# Recognition of a TIGR02530 flagellar protein by an antibody Fv

The starting design was an antibody Fv modelled against a TIGR02530 family flagellar biosynthesis protein from Pseudalkalibacillus. All structures and all effects on binding described here came from computational prediction, not from measurement.

Target: MQRIYQSPITSSIQPNSKVVASNKRDTSTFKDYLHGQVKELKVSKHAGTRLAERNINIDQPTWDRISIKLSEANDKGIKDSLVLVGEAALVVNTDNNTVITAMNRKEASDHIFSNINGAIVLN

Starting Fv: VH: QVQLVQSGAEVKKPGSSVKVSCKASGYTSNVNNIHWVRQAPGQGLEWIGYISTIDGDTEYNQNFKDKATITADESTNTAYMELSSLRSEDTAFYFCARFDNTGAYWGQGTTVTVSS VL: DIQLTQSPSSLSASVGDRVTMSCKSSQSVYSSYNNKNLLAWYQQKPGKAPKLLIYWADKLKSGVPSRFSGSGSGTDFTLTISSLQPEDIATYYCHQTYKLSTFGGGTKLEIK

A model of the two together, with the target as the first chain:
């Protein structure tokens, strides 16, 4: 039904990346570099309305992080992804780089996702 | 409703360090970054940095990179800010805060006084 | 880094006056994720935490008196108090969260 792509990709990336180092270098410059490599994620009118109706608030740094993870997922052939972030569940098309719909994590627990070929979990 | 409760006032000598806590309660986890903000006596608000409670990543104002260290303990819903090598100009009121898209939640503030 | 420049730095007005103050950003604070300008206005009284008045540049926070309003887009933003009240004595800050976080220098408002 679904693959767990989370195993080889974690928020604390191992061995091949010095860029995950926890040193105090200028992370805003590194973040800007990563944004230059990644298409900006769009939020559909439908998804935006649902986020507003549910009082789901995702701040700018978290949106940026979601965008980076979706770019990684697209490179691995994931087309439609379920993204779990805090109290939100998002359905995202990685080819269009668009959030198609959104719901509370509670709503998602009772929902059947039939067109998802990948998932990204950000707690 | 989100509440942020900070540790009490601190009086410290130059050269020492201080660790201020910020405990969150009542919060839904839609947005989990905790920010720290300084206000020196009679001065404006200065952003220090934040910590993501999702993955522990931090971002700092360049002016505070060698002064402040922000950490968090997810099990207690508490963020910390440690100020090192204290000087008299570090005397200030320190807030923790959450900045949601439609809301802002501030701790009550912690006075740190550095004097010989 | 995004710099926010507030003007004037201080302002004196009478009860009942219309008061405006400006916040200018060194670059756009518009988020395509929210389709909003990520600029907020805060009121701060001595010894207290800042209180959110306006978010997304022009949205009034619930519970804030309707005499407060925000306007602007891109880089130029305005806070307006339509009829100044005695309890509005405070320092007002603009705040952006589009790229990291930045506060303006503040506008101190006093009653004549």
């Amino acid at each position: 039904m679904q693959r767990i792509y989370q195993s080889p990709i974690t928020s604390s990336i191992q061995p091949n990346s010095k860029v995950v180092a926890s040193n105090k270098r200028d992370t805003s410059t590194f973040k800007d570099y990563l944004h230059g490599q990644v298409k900006e994620l769009k939020v559909s009118k439908h998804a935006g309305t649902r986020l507003a109706e549910r009082n789901i608030n995702i701040d700018q740094p978290t949106w940026d992080r979601i965008s980076i993870k979706l770019s990684e997922a697209n490179d691995k052939g994931i087309k439609d992804s379920l993204v779990l972030v805090g109290e939100a569940a998002l359905v995202v098309n990685t080819d269009n780089n668009t959030v198609i719909t959104a719901m509370n994590r509670k709503e998602a627990s009772d929902h059947i996702f039939s067109n998802i070929n990948g998932a990204i979990v950000l707690n | 409703q989100v509440q942020l409760v900070q540790s009490g006032a601190e009086v410290k000598k130059p050269g020492s360090s201080v660790k201020v806590s910020c405990k969150a309660s009542g919060y839904t986890s839609n947005v989990n970054n905790i920010h720290w903000v300084r206000q020196a006596p009679g001065q404006g608000l200065e952003w220090i940095g934040y910590i993501s409670t999702i993955d522990g990543d931090t971002e700092y104002n360049q002016n505070f990179k060698d002064k402040a260290t922000i950490t968090a303990d997810e099990s207690t819903n508490t963020a910390y800010m440690e100020l090192s090598s204290l000087r008299s100009e570090d005397t200030a009121f320190y807030f923790c805060a959450r900045f949601d898209n439609t809301g802002a939640y501030w701790g009550q503030g912690t006075t740190v006084t550095v004097s010989s | 880094d995004i710099q926010l420049t507030q003007s004037p730095s201080s302002l004196s007005a009478s009860v009942g006056d219309r008061v405006t103050m400006s916040c200018k950003s060194s670059q756009s604070v518009y988020s395509s994720y929210n389709n909003k300008n990520l600029l907020a206005w805060y009121q701060q009284k001595p010894g207290k935490a800042p209180k959110l008045l306006i978010y997304w540049a022009d949205k009034l926070k619930s519970g804030v008196p309707s005499r407060f309003s925000g306007s602007g887009s891109g880089t130029d933003f305005t806070l307006t108090i339509s009829s100044l009240q005695p309890e509005d004595i405070a320092t007002y800050y603009c705040h952006q969260t589009y790229k990291l976080s930045t506060f303006g220098g503040g506008t101190k408002l006093e009653i004549k």

With residues numbered sequentially along each chain, the Fv sat across the target helix that begins at Gln60 and the loops beside it. Heavy-chain CDR-H1 and CDR-H3 met the target loop around Asn57 and Asp59, while heavy-chain Asp55 formed a salt bridge with target Arg65. Light-chain CDR-L1 lay against target Glu40, Leu41, Gln60, Trp63 and Asp64. Each mutant was made from, and compared with, the best design so far, called the reference.

## The helix and its flanking loops

Light-chain Y98K replaced a CDR-L3 tyrosine that rested against target Gln60. Predicted affinity increased, and the mutant became the reference. Lys98 formed a salt bridge with target Glu40, and the Fv shifted, adding CDR-L1 hydrogen bonds and bringing heavy-chain Val31 against target Val85. Charge pairing probably helped, although the repositioning may also have contributed.

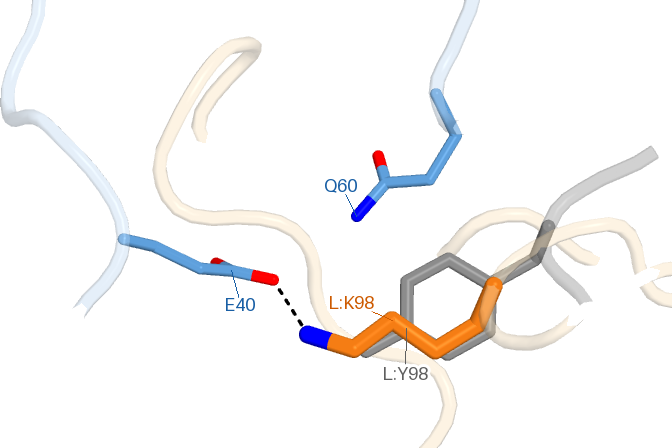
Light-chain Y98K with target Glu40 and Gln60, showing the old side chain in gray, the new one in orange and target residues in blue. The close-ups each come from a single predicted structure, whose polar contacts are dashed; a bond that most other predictions lack is treated as absent in the text.

Light-chain Y33K altered a tyrosine that lay against target Glu40, Leu41, Gln60, Trp63 and Asp64, with hydrogen bonds to Asp64, Ser67 and the helix backbone. Predicted affinity decreased sharply. The mutant could not be placed reliably on the target, plausibly because a flexible, charged chain cannot reproduce a broad ring tipped with a hydroxyl.

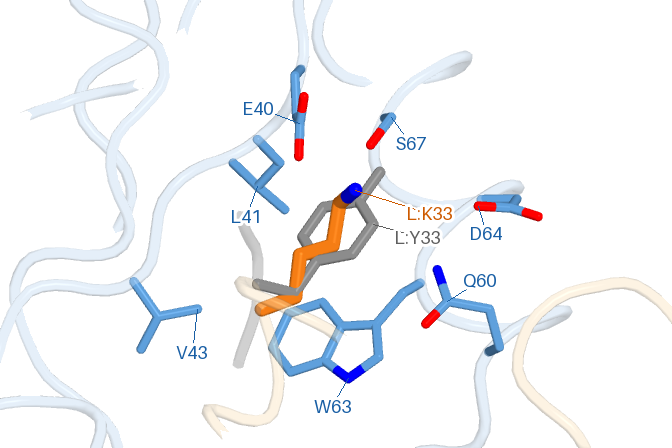
Light-chain Y33K with target Leu41, Trp63, Asp64 and Ser67.

Heavy-chain I54A shortened a CDR-H2 side chain in contact with target Asn123. The substitution was computed to be about neutral and was not retained. Alanine only grazed Asn123, and heavy-chain Asn33 lost its backbone hydrogen bond to target Asp59. The bulk of isoleucine apparently contributed little.

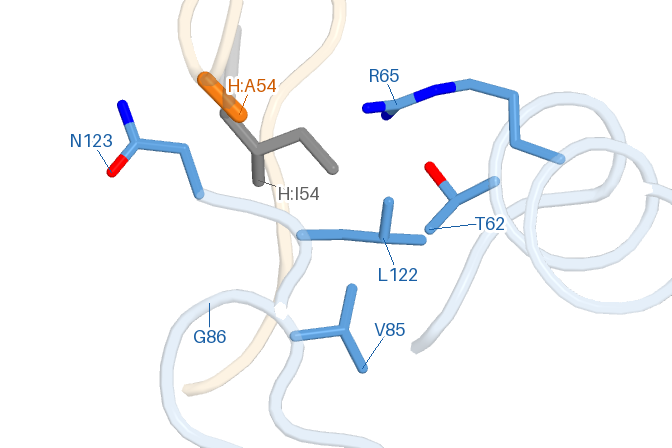
Heavy-chain I54A with target Thr62, Arg65, Leu122 and Asn123.

In CDR-H3, heavy-chain N101R replaced an asparagine hydrogen-bonded to the backbone of target Ile58. This was computed to be strongly unfavorable. No dependable binding geometry emerged, suggesting that arginine was too long for a position so near the target's main chain.

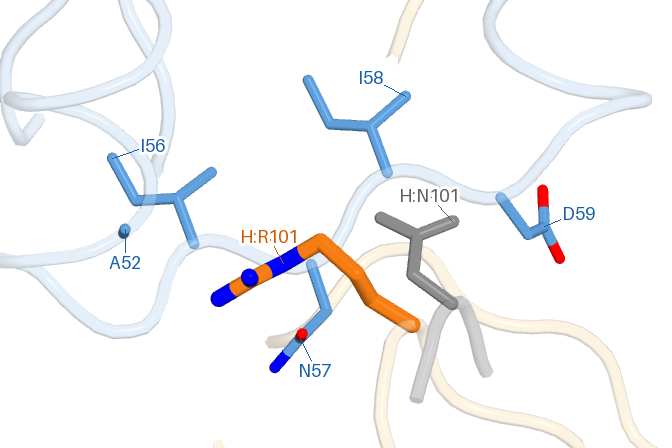
Heavy-chain N101R with target Asn57, Ile58 and Asp59.

## The light-chain face around target Gln60 and Trp63

Light-chain Y33V put a small, branched side chain in place of the ring spanning target Leu41 and the helix. It was expected to reduce affinity. Valine touched target Leu41, Val43 and Trp63, and CDR-L3 gained contacts with target Phe30 and Leu34. These apparently did not compensate for the tyrosine's hydrogen bonds and wider packing.

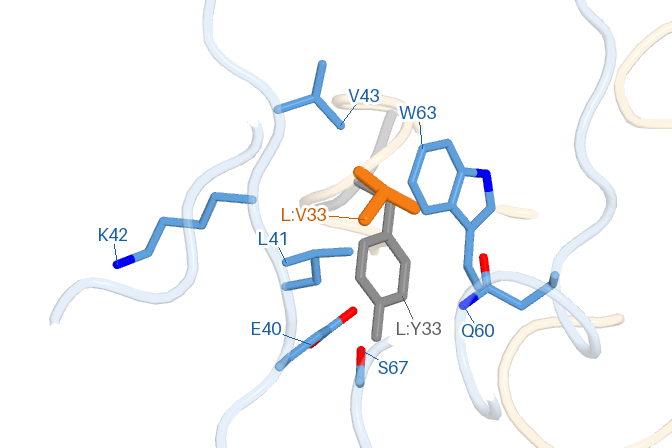
Light-chain Y33V with target Leu41, Val43 and Trp63.

Light-chain T97A changed a CDR-L3 threonine that only brushed target Gln60. A large decrease in predicted affinity followed, and the arrangement of the complex became uncertain. So marginal a contact did not explain the loss; the threonine may instead have supported the shape of its loop.

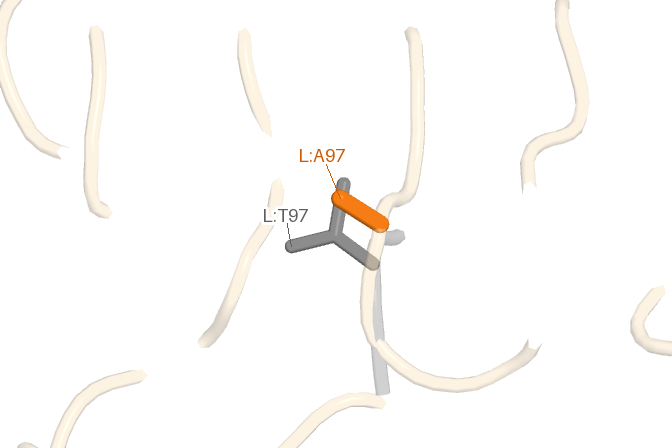
Light-chain T97A, with no target residue near enough to be drawn.

Light-chain Y33R exchanged the tyrosine bonded to target Asp64 and Ser67 for arginine. The computed effect was unfavorable. Arginine lay along target Leu41, Val43 and Trp63 and hydrogen-bonded to Gln60, but did not engage Asp64 or Ser67. Light-chain Ser31 and Ser32 also lost their earlier hydrogen bonds. New contacts elsewhere, including a salt bridge from heavy-chain Asp57 to target Arg65, seemed insufficient to offset this.

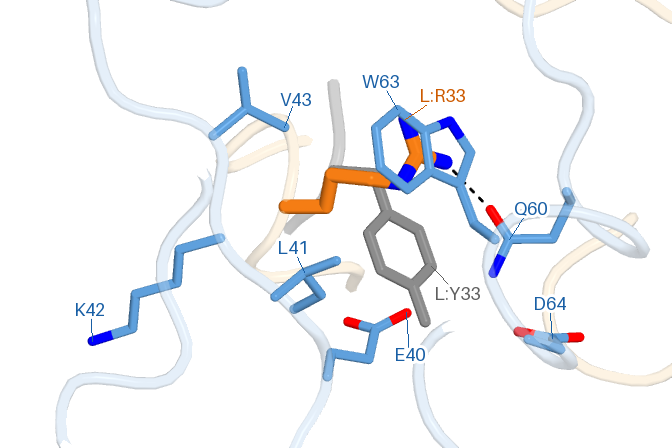
Light-chain Y33R with target Leu41, Val43, Gln60 and Trp63.

## Contacts on either side of the helix

Heavy-chain N32F/S52E/E59W altered three contacts together. Asn32 had touched target Asn57 and bonded to the Asp59 backbone, Ser52 had hydrogen-bonded to target Arg65, and Glu59 had rested on target Phe30. The combination was expected to reduce affinity greatly, and it gave no reliable complex. Crowding by the new rings or the loss of hydrogen bonds could have been responsible, but no single substitution could be blamed.

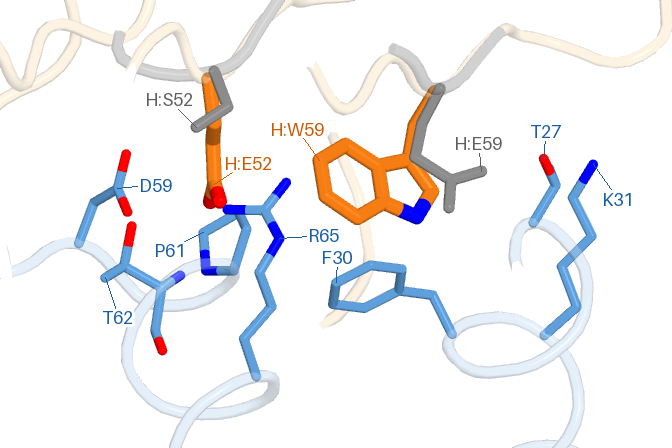
Heavy-chain S52E/E59W laid onto the reference pose, with target Phe30, Pro61 and Arg65.

Heavy-chain V31W enlarged a residue that touched target Ile58 and Val85 and bonded through its backbone to Thr62. Predicted affinity was essentially unchanged, so valine stayed. Tryptophan covered target Ile58, Thr62, Val85 and Gly86, but the backbone bond was gone, perhaps cancelling the benefit of added surface.

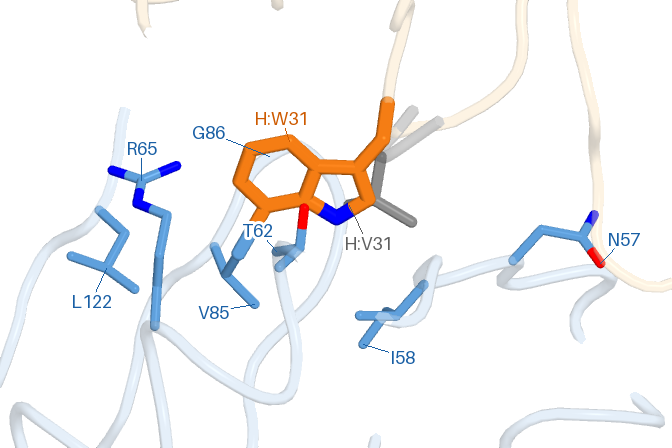
Heavy-chain V31W with target Ile58, Thr62, Val85 and Gly86.

Light-chain Y33L placed leucine where tyrosine had both packed against and bonded to the target helix. Predicted affinity decreased. Like valine, leucine reached target Leu41, Val43 and Trp63. The Fv shifted, and light-chain Ser31 and Ser32 lost bonds to target Gln60 and the Leu41 backbone, respectively. Hydrophobicity alone thus appeared inadequate at this partly polar site.

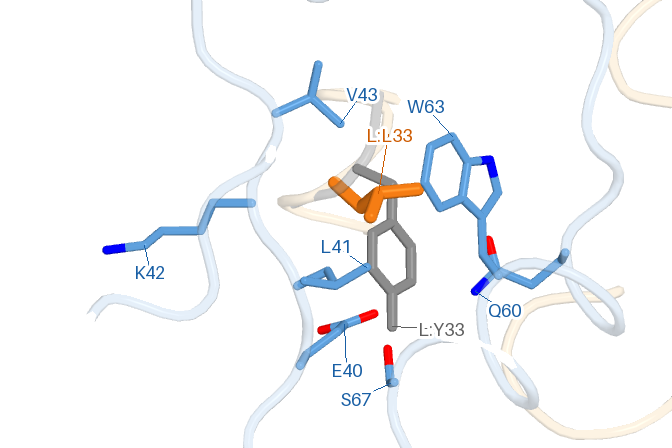
Light-chain Y33L with target Leu41, Val43, Trp63 and Ser67.

Light-chain N35G/T97D/K98Y changed Asn35, which had no persistent target contact, Thr97 at the edge of target Gln60, and Lys98, the partner of target Glu40. The mutant was computed to be highly unfavorable and had no well-defined placement. Removing the salt bridge while adding an acid nearby may have opposed Glu40, or the loops may have changed shape; these effects were not separated.

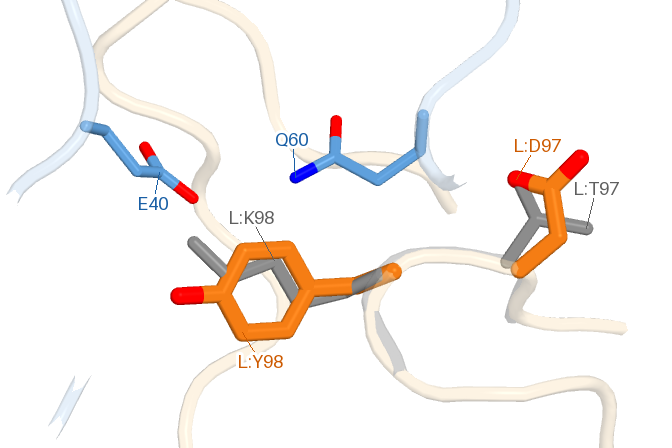
Light-chain T97D/K98Y laid onto the reference pose, with target Glu40 and Gln60.

## CDR-H2 and the light-chain loops

Heavy-chain T53R was combined with light-chain N34T/K61Q, all at positions without lasting target contact. The set was expected to enhance affinity and was carried forward as the reference. None of the new residues engaged the target steadily either, so direct contacts did not explain the gain. Loop conformation or overall charge may have mattered, with no one substitution identifiable as the cause.

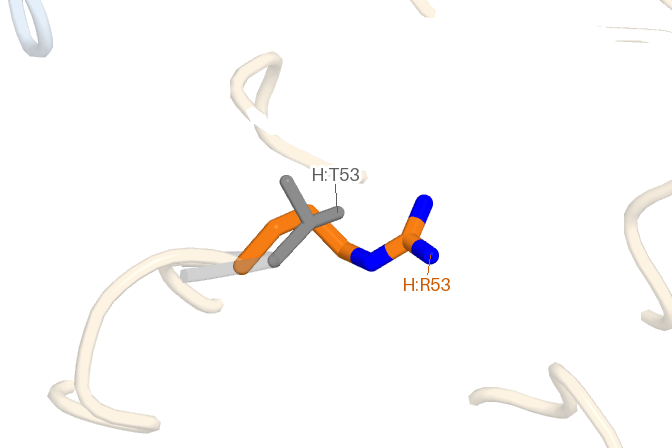
Heavy-chain T53R, with the earlier Fv laid onto the new pose and no target residue near enough to be drawn.

Heavy-chain D55R/T58M was paired with light-chain Y33S. Asp55 had formed a salt bridge with target Arg65, Thr58 had no regular partner, and Tyr33 had spanned target Leu41 and the helix. Predicted affinity fell steeply, leaving no trustworthy model of the complex. Repulsion from Arg65 and loss of the aromatic ring were both plausible causes.

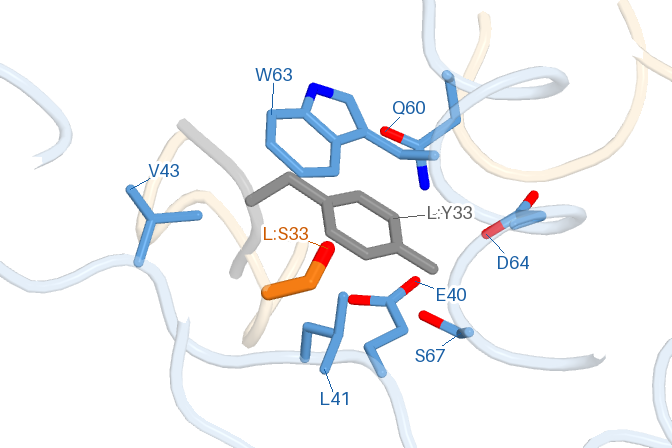
Light-chain Y33S laid onto the reference pose, with target Leu41, Trp63, Asp64 and Ser67.

Heavy-chain T58D introduced an acid at a position with no consistent target contact. It was computed to be unfavorable. Aspartate likewise found no partner. Although the light chain gained some packing, heavy-chain Val31 lost its bond to target Thr62 and heavy-chain Asn32 lost its hold on target Asp59, suggesting an indirect disturbance of CDR-H1.

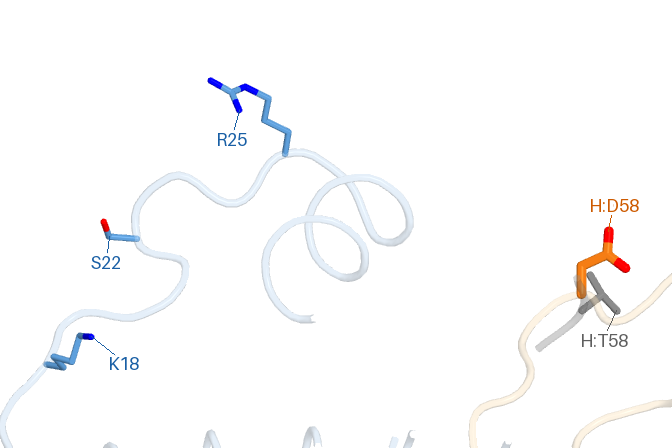
Heavy-chain T58D with target Lys18, Ser22 and Arg25.

## The start of the helix and the interface rim

Heavy-chain N33A trimmed a residue whose backbone hydrogen-bonded to target Asp59. Predicted affinity increased, making this mutant the reference. Alanine kept that bond, and new packing joined heavy-chain Ser29, Asn32 and Ser52 to target Glu87, Ile58 and Arg65, respectively, although heavy-chain Val31 lost its bond to target Thr62. The smaller side chain probably let the surrounding loops settle closer.

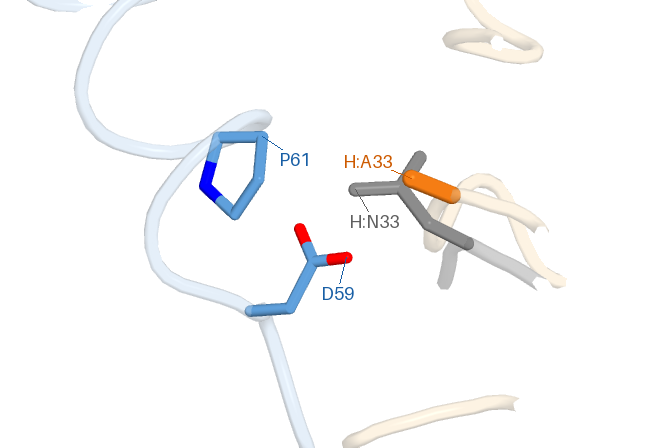
Heavy-chain N33A with target Asp59 and Pro61.

Light-chain S31E replaced a serine hydrogen-bonded to target Gln60. The change was expected to reduce affinity severely, and the Fv could no longer be positioned with confidence. Glutamate may have been too long for the site, or repelled by nearby target Glu40.

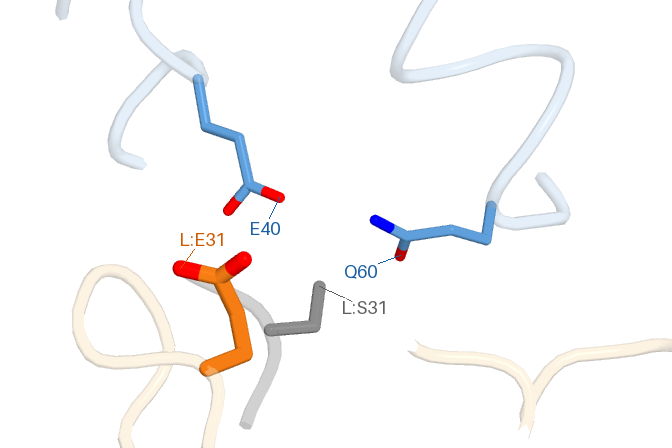
Light-chain S31E laid onto the reference pose, with target Glu40 and Gln60.

Heavy-chain G56Y added a ring at a CDR-H2 glycine that lacked a stable target contact. Predicted affinity stayed about level, and the reference was kept. Tyrosine made no lasting contact either, consistent with a position outside the binding surface.

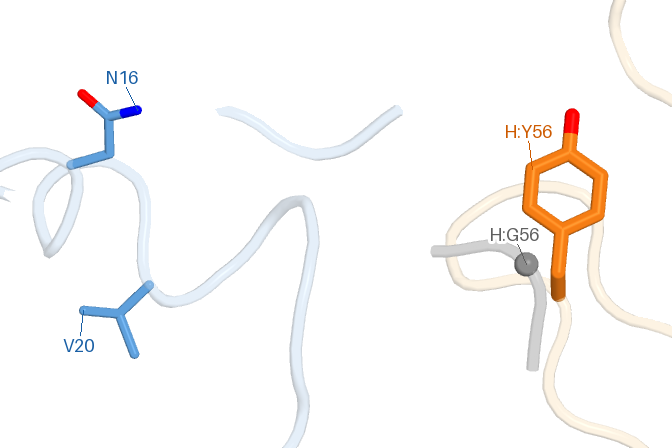
Heavy-chain G56Y with target Asn16 and Val20.

## The interface as a whole

The best design carried heavy-chain N33A/T53R and light-chain N34T/K61Q/Y98K. It was computed to be far more favorable than the starting Fv, and its interface was predicted with confidence.

Final Fv: VH: QVQLVQSGAEVKKPGSSVKVSCKASGYTSNVNAIHWVRQAPGQGLEWIGYISRIDGDTEYNQNFKDKATITADESTNTAYMELSSLRSEDTAFYFCARFDNTGAYWGQGTTVTVSS VL: DIQLTQSPSSLSASVGDRVTMSCKSSQSVYSSYTNKNLLAWYQQKPGKAPKLLIYWADKLQSGVPSRFSGSGSGTDFTLTISSLQPEDIATYYCHQTKKLSTFGGGTKLEIK

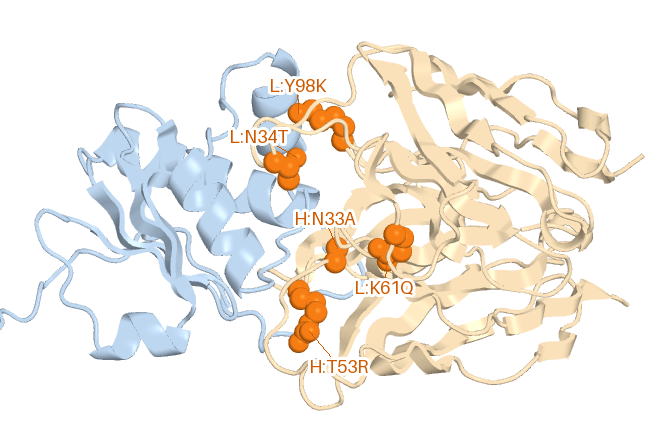
The final complex, with the target in pale blue, the Fv in pale orange and side chains differing from the start as orange spheres.

On the light chain, the predictions favored tyrosine at position 33, combining packing against target Leu41 and Trp63 with hydrogen bonds to Asp64 and Ser67. Neither aliphatic nor basic replacements matched it. They also favored a small polar Ser31 beside target Gln60, a positive Lys98 opposite target Glu40, and retention of Thr97.

On the heavy chain, they favored compact residues against the target loop leading into the helix: Asn101 for the Ile58 backbone and alanine at position 33 beside Asp59. The best model also paired heavy-chain Asp55 with target Arg65, and heavy-chain Asp57 and Glu59 with target Arg25, although these acids were never changed singly. Heavy-chain T53R with light-chain N34T/K61Q was supported only as a set.

The changes to avoid, by these predictions, were loss of light-chain Tyr33 or Thr97, arginine at heavy-chain 101, and an acid at light-chain 31 or heavy-chain 58. Extra aromatic bulk at heavy-chain 31 or 56 was tolerated but brought no predicted gain.